The target is a YolD-like protein from Acholeplasma laidlawii, possibly a single domain of it. The site lies where the end of a helix meets neighbouring loops and a strand, and the binder is a nanobody.

Target: MRPYTDRGIIKYSPFDGLAGFVDMMQELRYRLNKKPKPELQEDKLEDMDRIMKSAIQDNKQVTIMYLDDGYVYEYKGFITKLDEINRLLFIDKIKYEINNVIDIIIE

Starting nanobody: QVQLQESGGGLVQPGGSLRLSCAASGTGFGDDSMGWYRQAPGKERELVASINFLGNTNYAESVEGRFTISRDNVKNTLYLQMNSLKPEDTAMYYCRDYWTDSWGQGTQVTVSS

Nanobody residues are numbered sequentially, not by an antibody scheme. At the start, CDR2 meets the target's helical Ile56 and Gln57 and the loop residue Asn59, while CDR3 covers the target's Phe78, Thr80, Lys81, Phe90, Asp92 and Lys93. Each round alters the parent, the best design so far, and is compared with it. All structures and changes in binding here come from computation, not experiment.

## Round 1: N56K

N56K, in CDR2, is predicted to improve binding. The binder's Asn56 hydrogen-bonds to the backbone of target Ile56 and Gln57. Lysine gives up those bonds but still rests against Gln57 and keeps the backbone hydrogen bond to Asn59. Elsewhere, binder Arg96 gains a salt bridge with target Asp92, which may contribute, since the local contacts do not explain the gain. The variant becomes the parent.

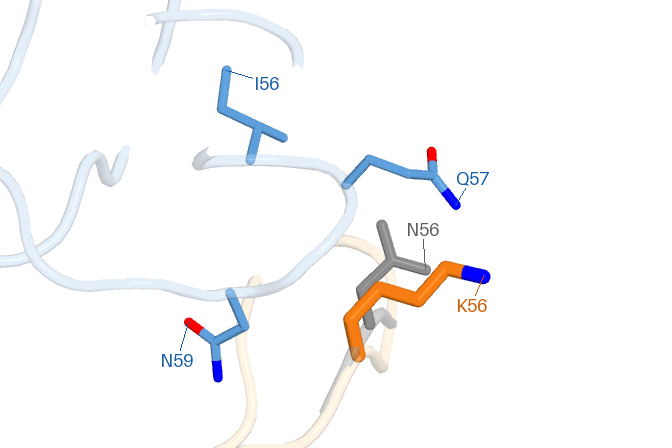
N56K near target Ile56, Gln57 and Asn59, with the old side chain gray, the new one orange and target residues blue. Dashes in these pictures mark polar contacts in a single prediction; some don't hold up in repeat predictions, and the text doesn't count them.

## Round 2: Y98F

Y98F, in CDR3, is predicted to impair binding severely. The binder's Tyr98 lies against target Phe78 and Asp92, and its backbone hydrogen-bonds to that of Lys93. Phenylalanine lacks only the hydroxyl, yet the complex can no longer be modelled reliably. A wholly nonpolar ring may be a poor neighbour for the charged Asp92. The parent stays.

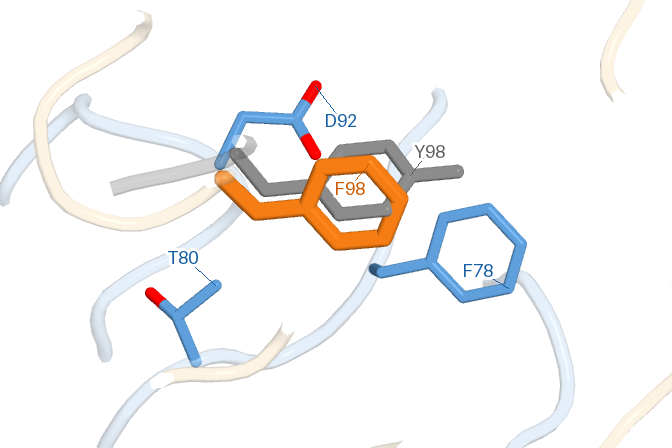
Y98F with target Phe78, Thr80 and Asp92.

## Round 3: T57I + Y98H

Together, T57I in CDR2 and Y98H in CDR3 are predicted to improve binding. Binder residue 57 only grazes target Asp58 and Asn59, before and after. His98 no longer presses on Asp92 but keeps the Phe78 contact and the backbone bond to Lys93. A smaller, polar ring plausibly suits this spot, though the credit cannot be divided. Both substitutions are carried forward.

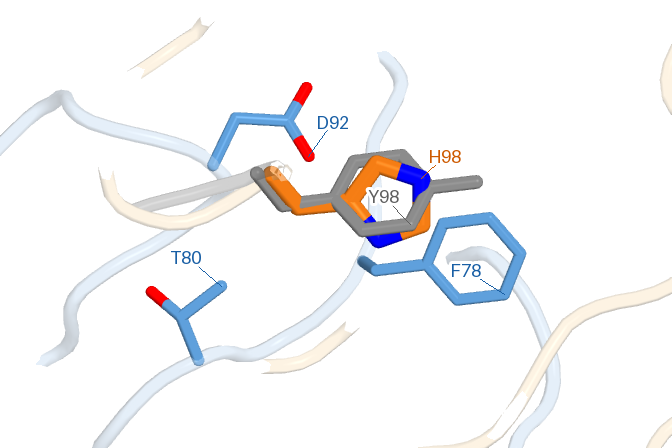
Y98H with target Phe78, Thr80 and Asp92.

## Round 4: N52R + F53L

The CDR2 pair N52R + F53L is predicted to impair binding greatly. In the parent, binder Asn52 hydrogen-bonds to the backbone of target Ile56 and touches Asn59, while Phe53 covers Ile56 and Thr80. The variant has no dependable placement. Arginine may be too long for the bond, or leucine too small for the patch. Neither is kept.

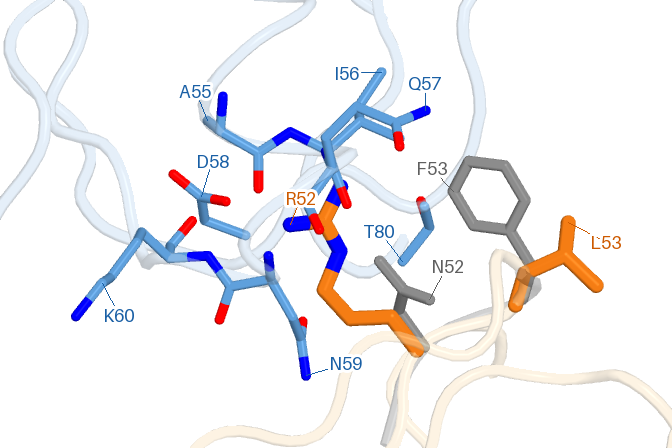
N52R + F53L laid onto the parent's pose, near target Ile56, Asn59 and Thr80.

## Round 5: D101W

With D101W in CDR3, predicted binding is heavily impaired. The binder's Asp101 sits against target Lys93 and forms a salt bridge with it. Tryptophan removes the charge and adds a large ring, either of which could explain why no convincing complex emerges. Asp101 stays.

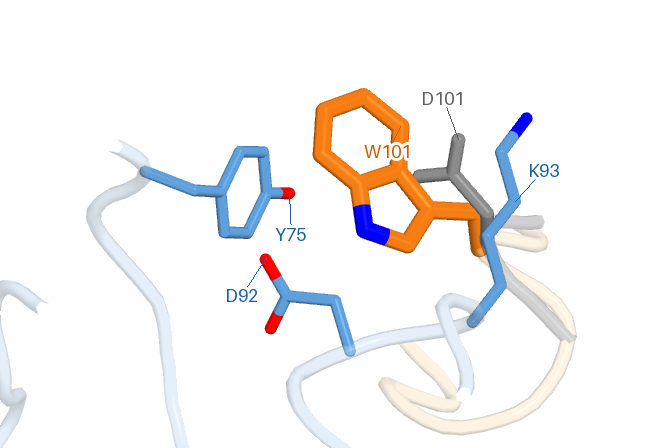
D101W with target Tyr75, Asp92 and Lys93.

## Round 6: K56N

Returning to the original CDR2 residue with K56N is predicted to impair binding. Asparagine recovers its hydrogen bonds to the backbone of target Ile56 and Gln57 and keeps the contacts lysine makes. As in round 1, extra hydrogen bonds do not make the better design, and the contacts leave the preference unexplained. Lys56 remains in the parent.

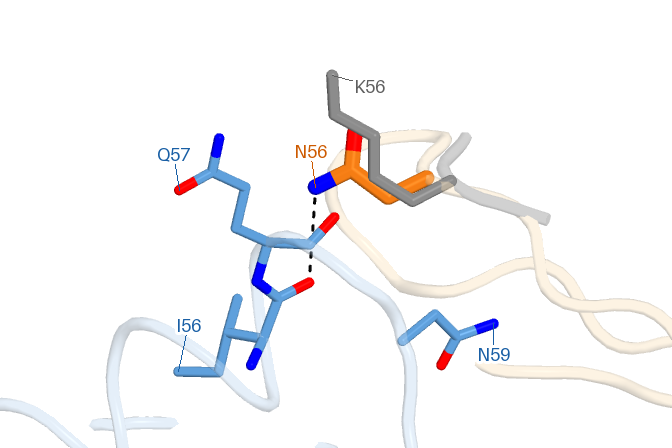
K56N with target Ile56, Gln57 and Asn59.

## Round 7: H98D + T100R

H98D + T100R, both in CDR3, is predicted to impair binding sharply. The parent's His98 lies on target Phe78 and bonds to the Lys93 backbone, while Thr100 only brushes Lys93. The variant's position is uncertain. It could place an acid near target Asp92 and a base near Lys93, so either substitution might cause repulsion. Both are dropped.

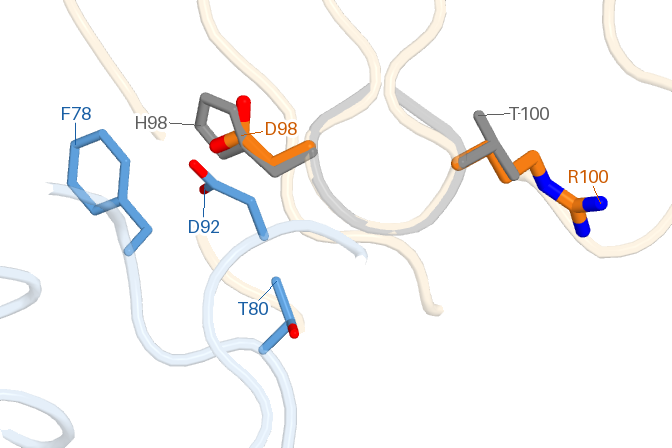
H98D + T100R laid onto the parent's pose, with target Phe78, Thr80 and Asp92.

## Round 8: S50I + N58I

A large impairment of binding is predicted for S50I + N58I in CDR2. Binder Ser50 hydrogen-bonds to target Asn59 through both backbone and side chain, and touches Phe78. Binder Asn58 bonds to the Asn59 backbone. Isoleucine side chains cannot hydrogen-bond, which may be why the variant finds no reliable fit. The parent is unchanged.

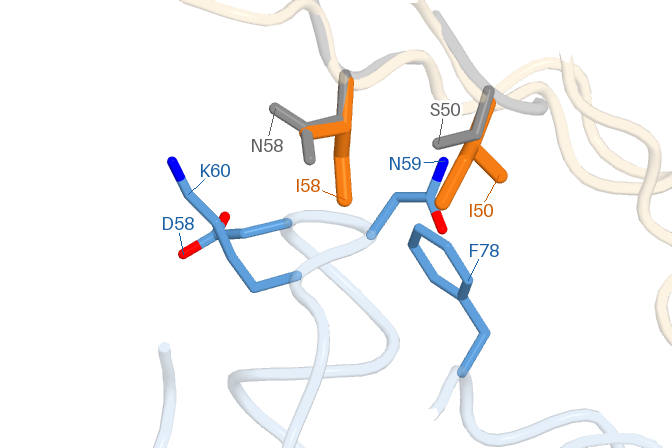
S50I + N58I laid onto the parent's pose, with target Asp58, Asn59, Lys60 and Phe78.

## Round 9: R96G

R96G, at the base of CDR3, is predicted to impair binding substantially. Glycine removes the salt bridge between binder Arg96 and target Asp92, and no trustworthy complex is obtained. The lost charge pair is a likely cause, although glycine may also loosen the loop. Arg96 is retained.

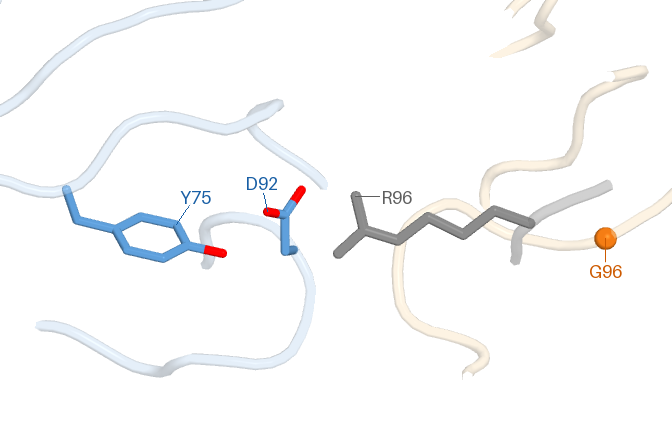
R96G with target Tyr75 and Asp92.

## Round 10: N58Y

Predicted binding is strongly impaired by N58Y in CDR2. Tyrosine still lies against target Asn59, but the hydrogen bond from binder Asn58 to that residue's backbone is gone. Contact alone appears insufficient here, and the short amide probably has the reach the bond needs. The substitution is discarded.

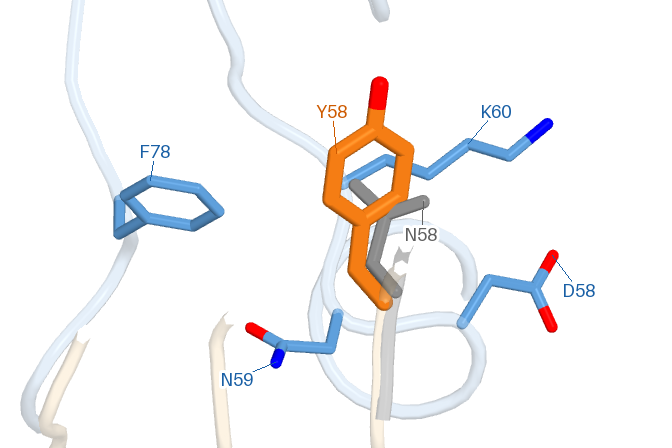
N58Y with target Asp58, Asn59, Lys60 and Phe78.

## Round 11: N52S

N52S, also in CDR2, is predicted to impair binding by a wide margin. Binder Asn52 bonds to the backbone of target Ile56 and touches Asn59, whereas the serine variant cannot be placed with confidence. Serine is polar but may be too short. Alongside round 4, this suggests that length matters at this position. Asn52 stays.

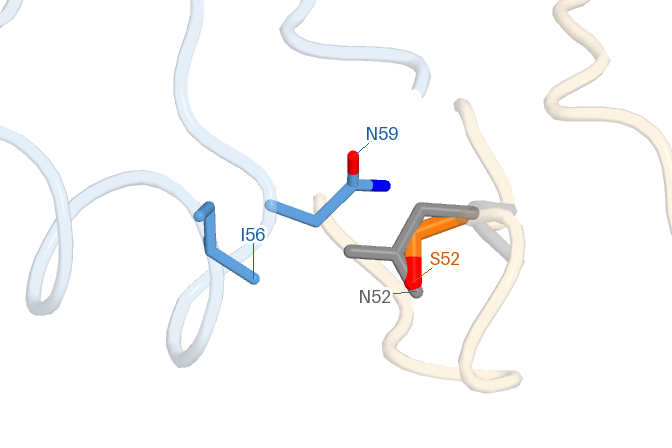
N52S with target Ile56 and Asn59.

## Round 12: D101E

The CDR3 substitution D101E is predicted to impair binding severely. Glutamate still touches target Lys93 but lacks aspartate's salt bridge, and its extra length brings it against the like-charged target Asp92. The binder also loses Arg96's salt bridge to Asp92 and His98's backbone bond to Lys93, while Phe53 gains contact with target Ile79. A slightly misplaced charge seems to unsettle the surrounding network. The parent stands.

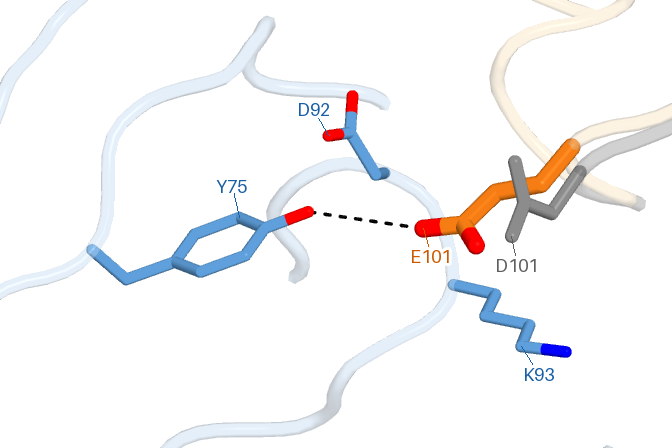
D101E with target Tyr75, Asp92 and Lys93.

## Round 13: I57L + D101F

Combining I57L in CDR2 with D101F in CDR3 is predicted to impair binding greatly. Binder Ile57 has little contact with the target, whereas Asp101 pairs with target Lys93, and the variant yields no reliable complex. Rounds 5 and 12 make the loss of aspartate the likelier cause, though leucine is not tested alone. Neither is adopted.

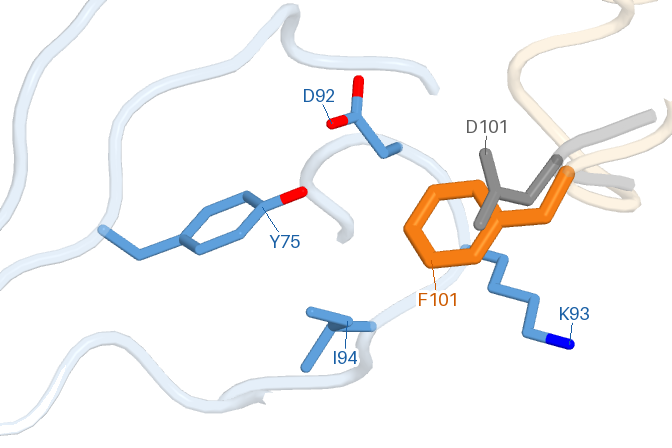
D101F with target Tyr75, Asp92, Lys93 and Ile94.

## Round 14: R96Y

For R96Y in CDR3, the prediction is a large impairment of binding. Tyrosine makes no lasting target contact in place of arginine's salt bridge to Asp92. Binder His98 picks up a hydrogen bond to Asp92, and Ser50 loses touch with target Phe78. With glycine also faring poorly, the position seems to need charge more than bulk. Arg96 stays.

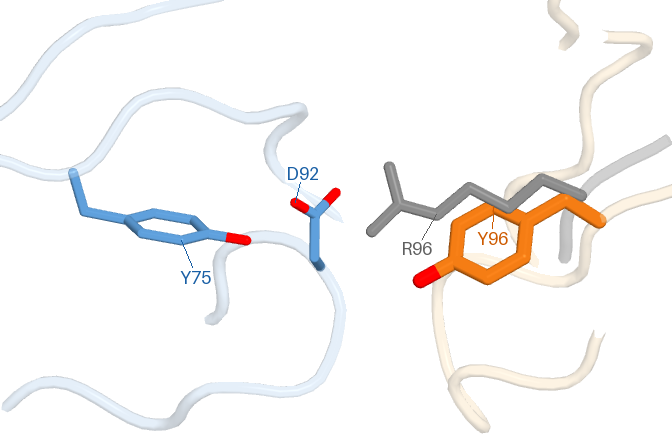
R96Y with target Tyr75 and Asp92.

## Round 15: W99N

W99N, in CDR3, is predicted to improve binding. The binder's Trp99 spreads over target Thr80, Lys81 and Phe90, while asparagine touches only Thr80. The contacts do not explain why less coverage helps. Perhaps the large ring fits awkwardly on this partly polar surface. This variant becomes the parent.

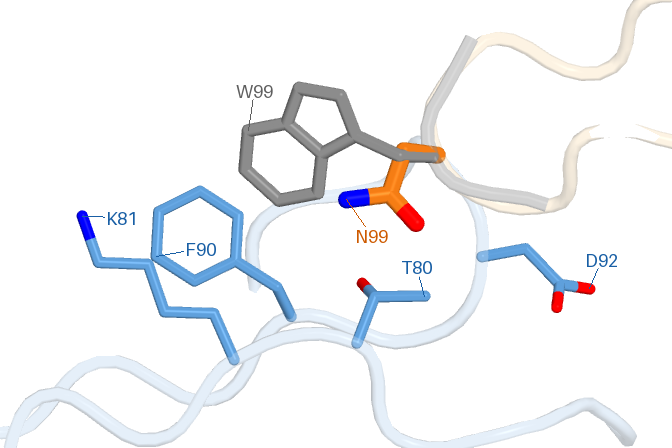
W99N with target Thr80, Lys81, Phe90 and Asp92.

## Round 16: S33W + K56Y

S33W in CDR1 with K56Y in CDR2 is predicted to impair binding heavily. Binder Ser33 now only skims target Phe78 and Thr80, while Lys56 rests on Gln57 and bonds through its backbone to Asn59. With both aromatics present, the binding position is unresolved. Crowding is plausible, but neither substitution can be singled out. Both are dropped.

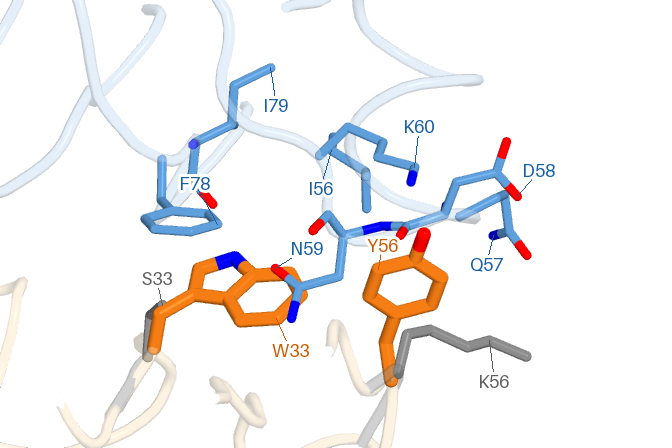
S33W + K56Y laid onto the parent's pose, near target Gln57, Asn59 and Phe78.

## Round 17: S50Y

S50Y, in CDR2, is predicted to impair binding drastically. Tyrosine touches target Asn59 and Phe78 but loses serine's hydrogen bonds to Asn59. Binder Asn52 and Asn58 form new bonds to Asn59, and Ser33 settles against target Thr80, but Asn58 loses its bond to the Asn59 backbone. The ring probably forces a less favorable arrangement. Ser50 is retained.

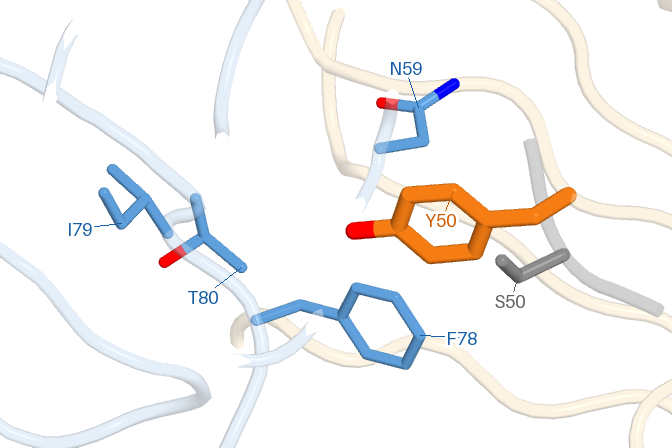
S50Y with target Asn59, Phe78, Ile79 and Thr80.

## What the target favors

The best design comes from round 15 and carries N56K + T57I + Y98H + W99N. Its interface is modelled with confidence, and it is predicted to bind far better than the start.

Final nanobody: QVQLQESGGGLVQPGGSLRLSCAASGTGFGDDSMGWYRQAPGKERELVASINFLGKINYAESVEGRFTISRDNVKNTLYLQMNSLKPEDTAMYYCRDHNTDSWGQGTQVTVSS

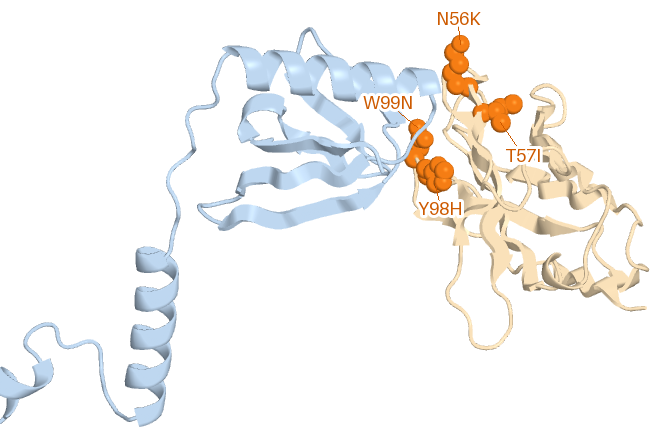
The final complex, with the target pale blue, the binder pale orange and side chains that differ from the start as orange spheres.

Around target Ile56 and Asn59, the predictions favor short polar side chains in CDR2: Ser50, Asn52 and Asn58. Lysine is preferred to asparagine at binder position 56. Hydrophobic contact comes from binder Phe53 and Leu54 on target Ile56 and framework Leu47 on Phe78, though none of these is tested alone.

At target Asp92 and Lys93, the predictions favor Arg96 and Asp101 in CDR3, even though the final model shows Asp101 touching Lys93 without a clear salt bridge. They also favor a polar ring at binder position 98, where histidine succeeds in company with Ile57, and the smaller asparagine over tryptophan at 99.

The changes to avoid are bulky or nonpolar replacements for the polar residues around target Asn59, removal of either CDR3 charge, and a longer acid that reaches toward target Asp92. Even conservative substitutions can carry a large predicted cost here, and added contact is no guarantee of a gain.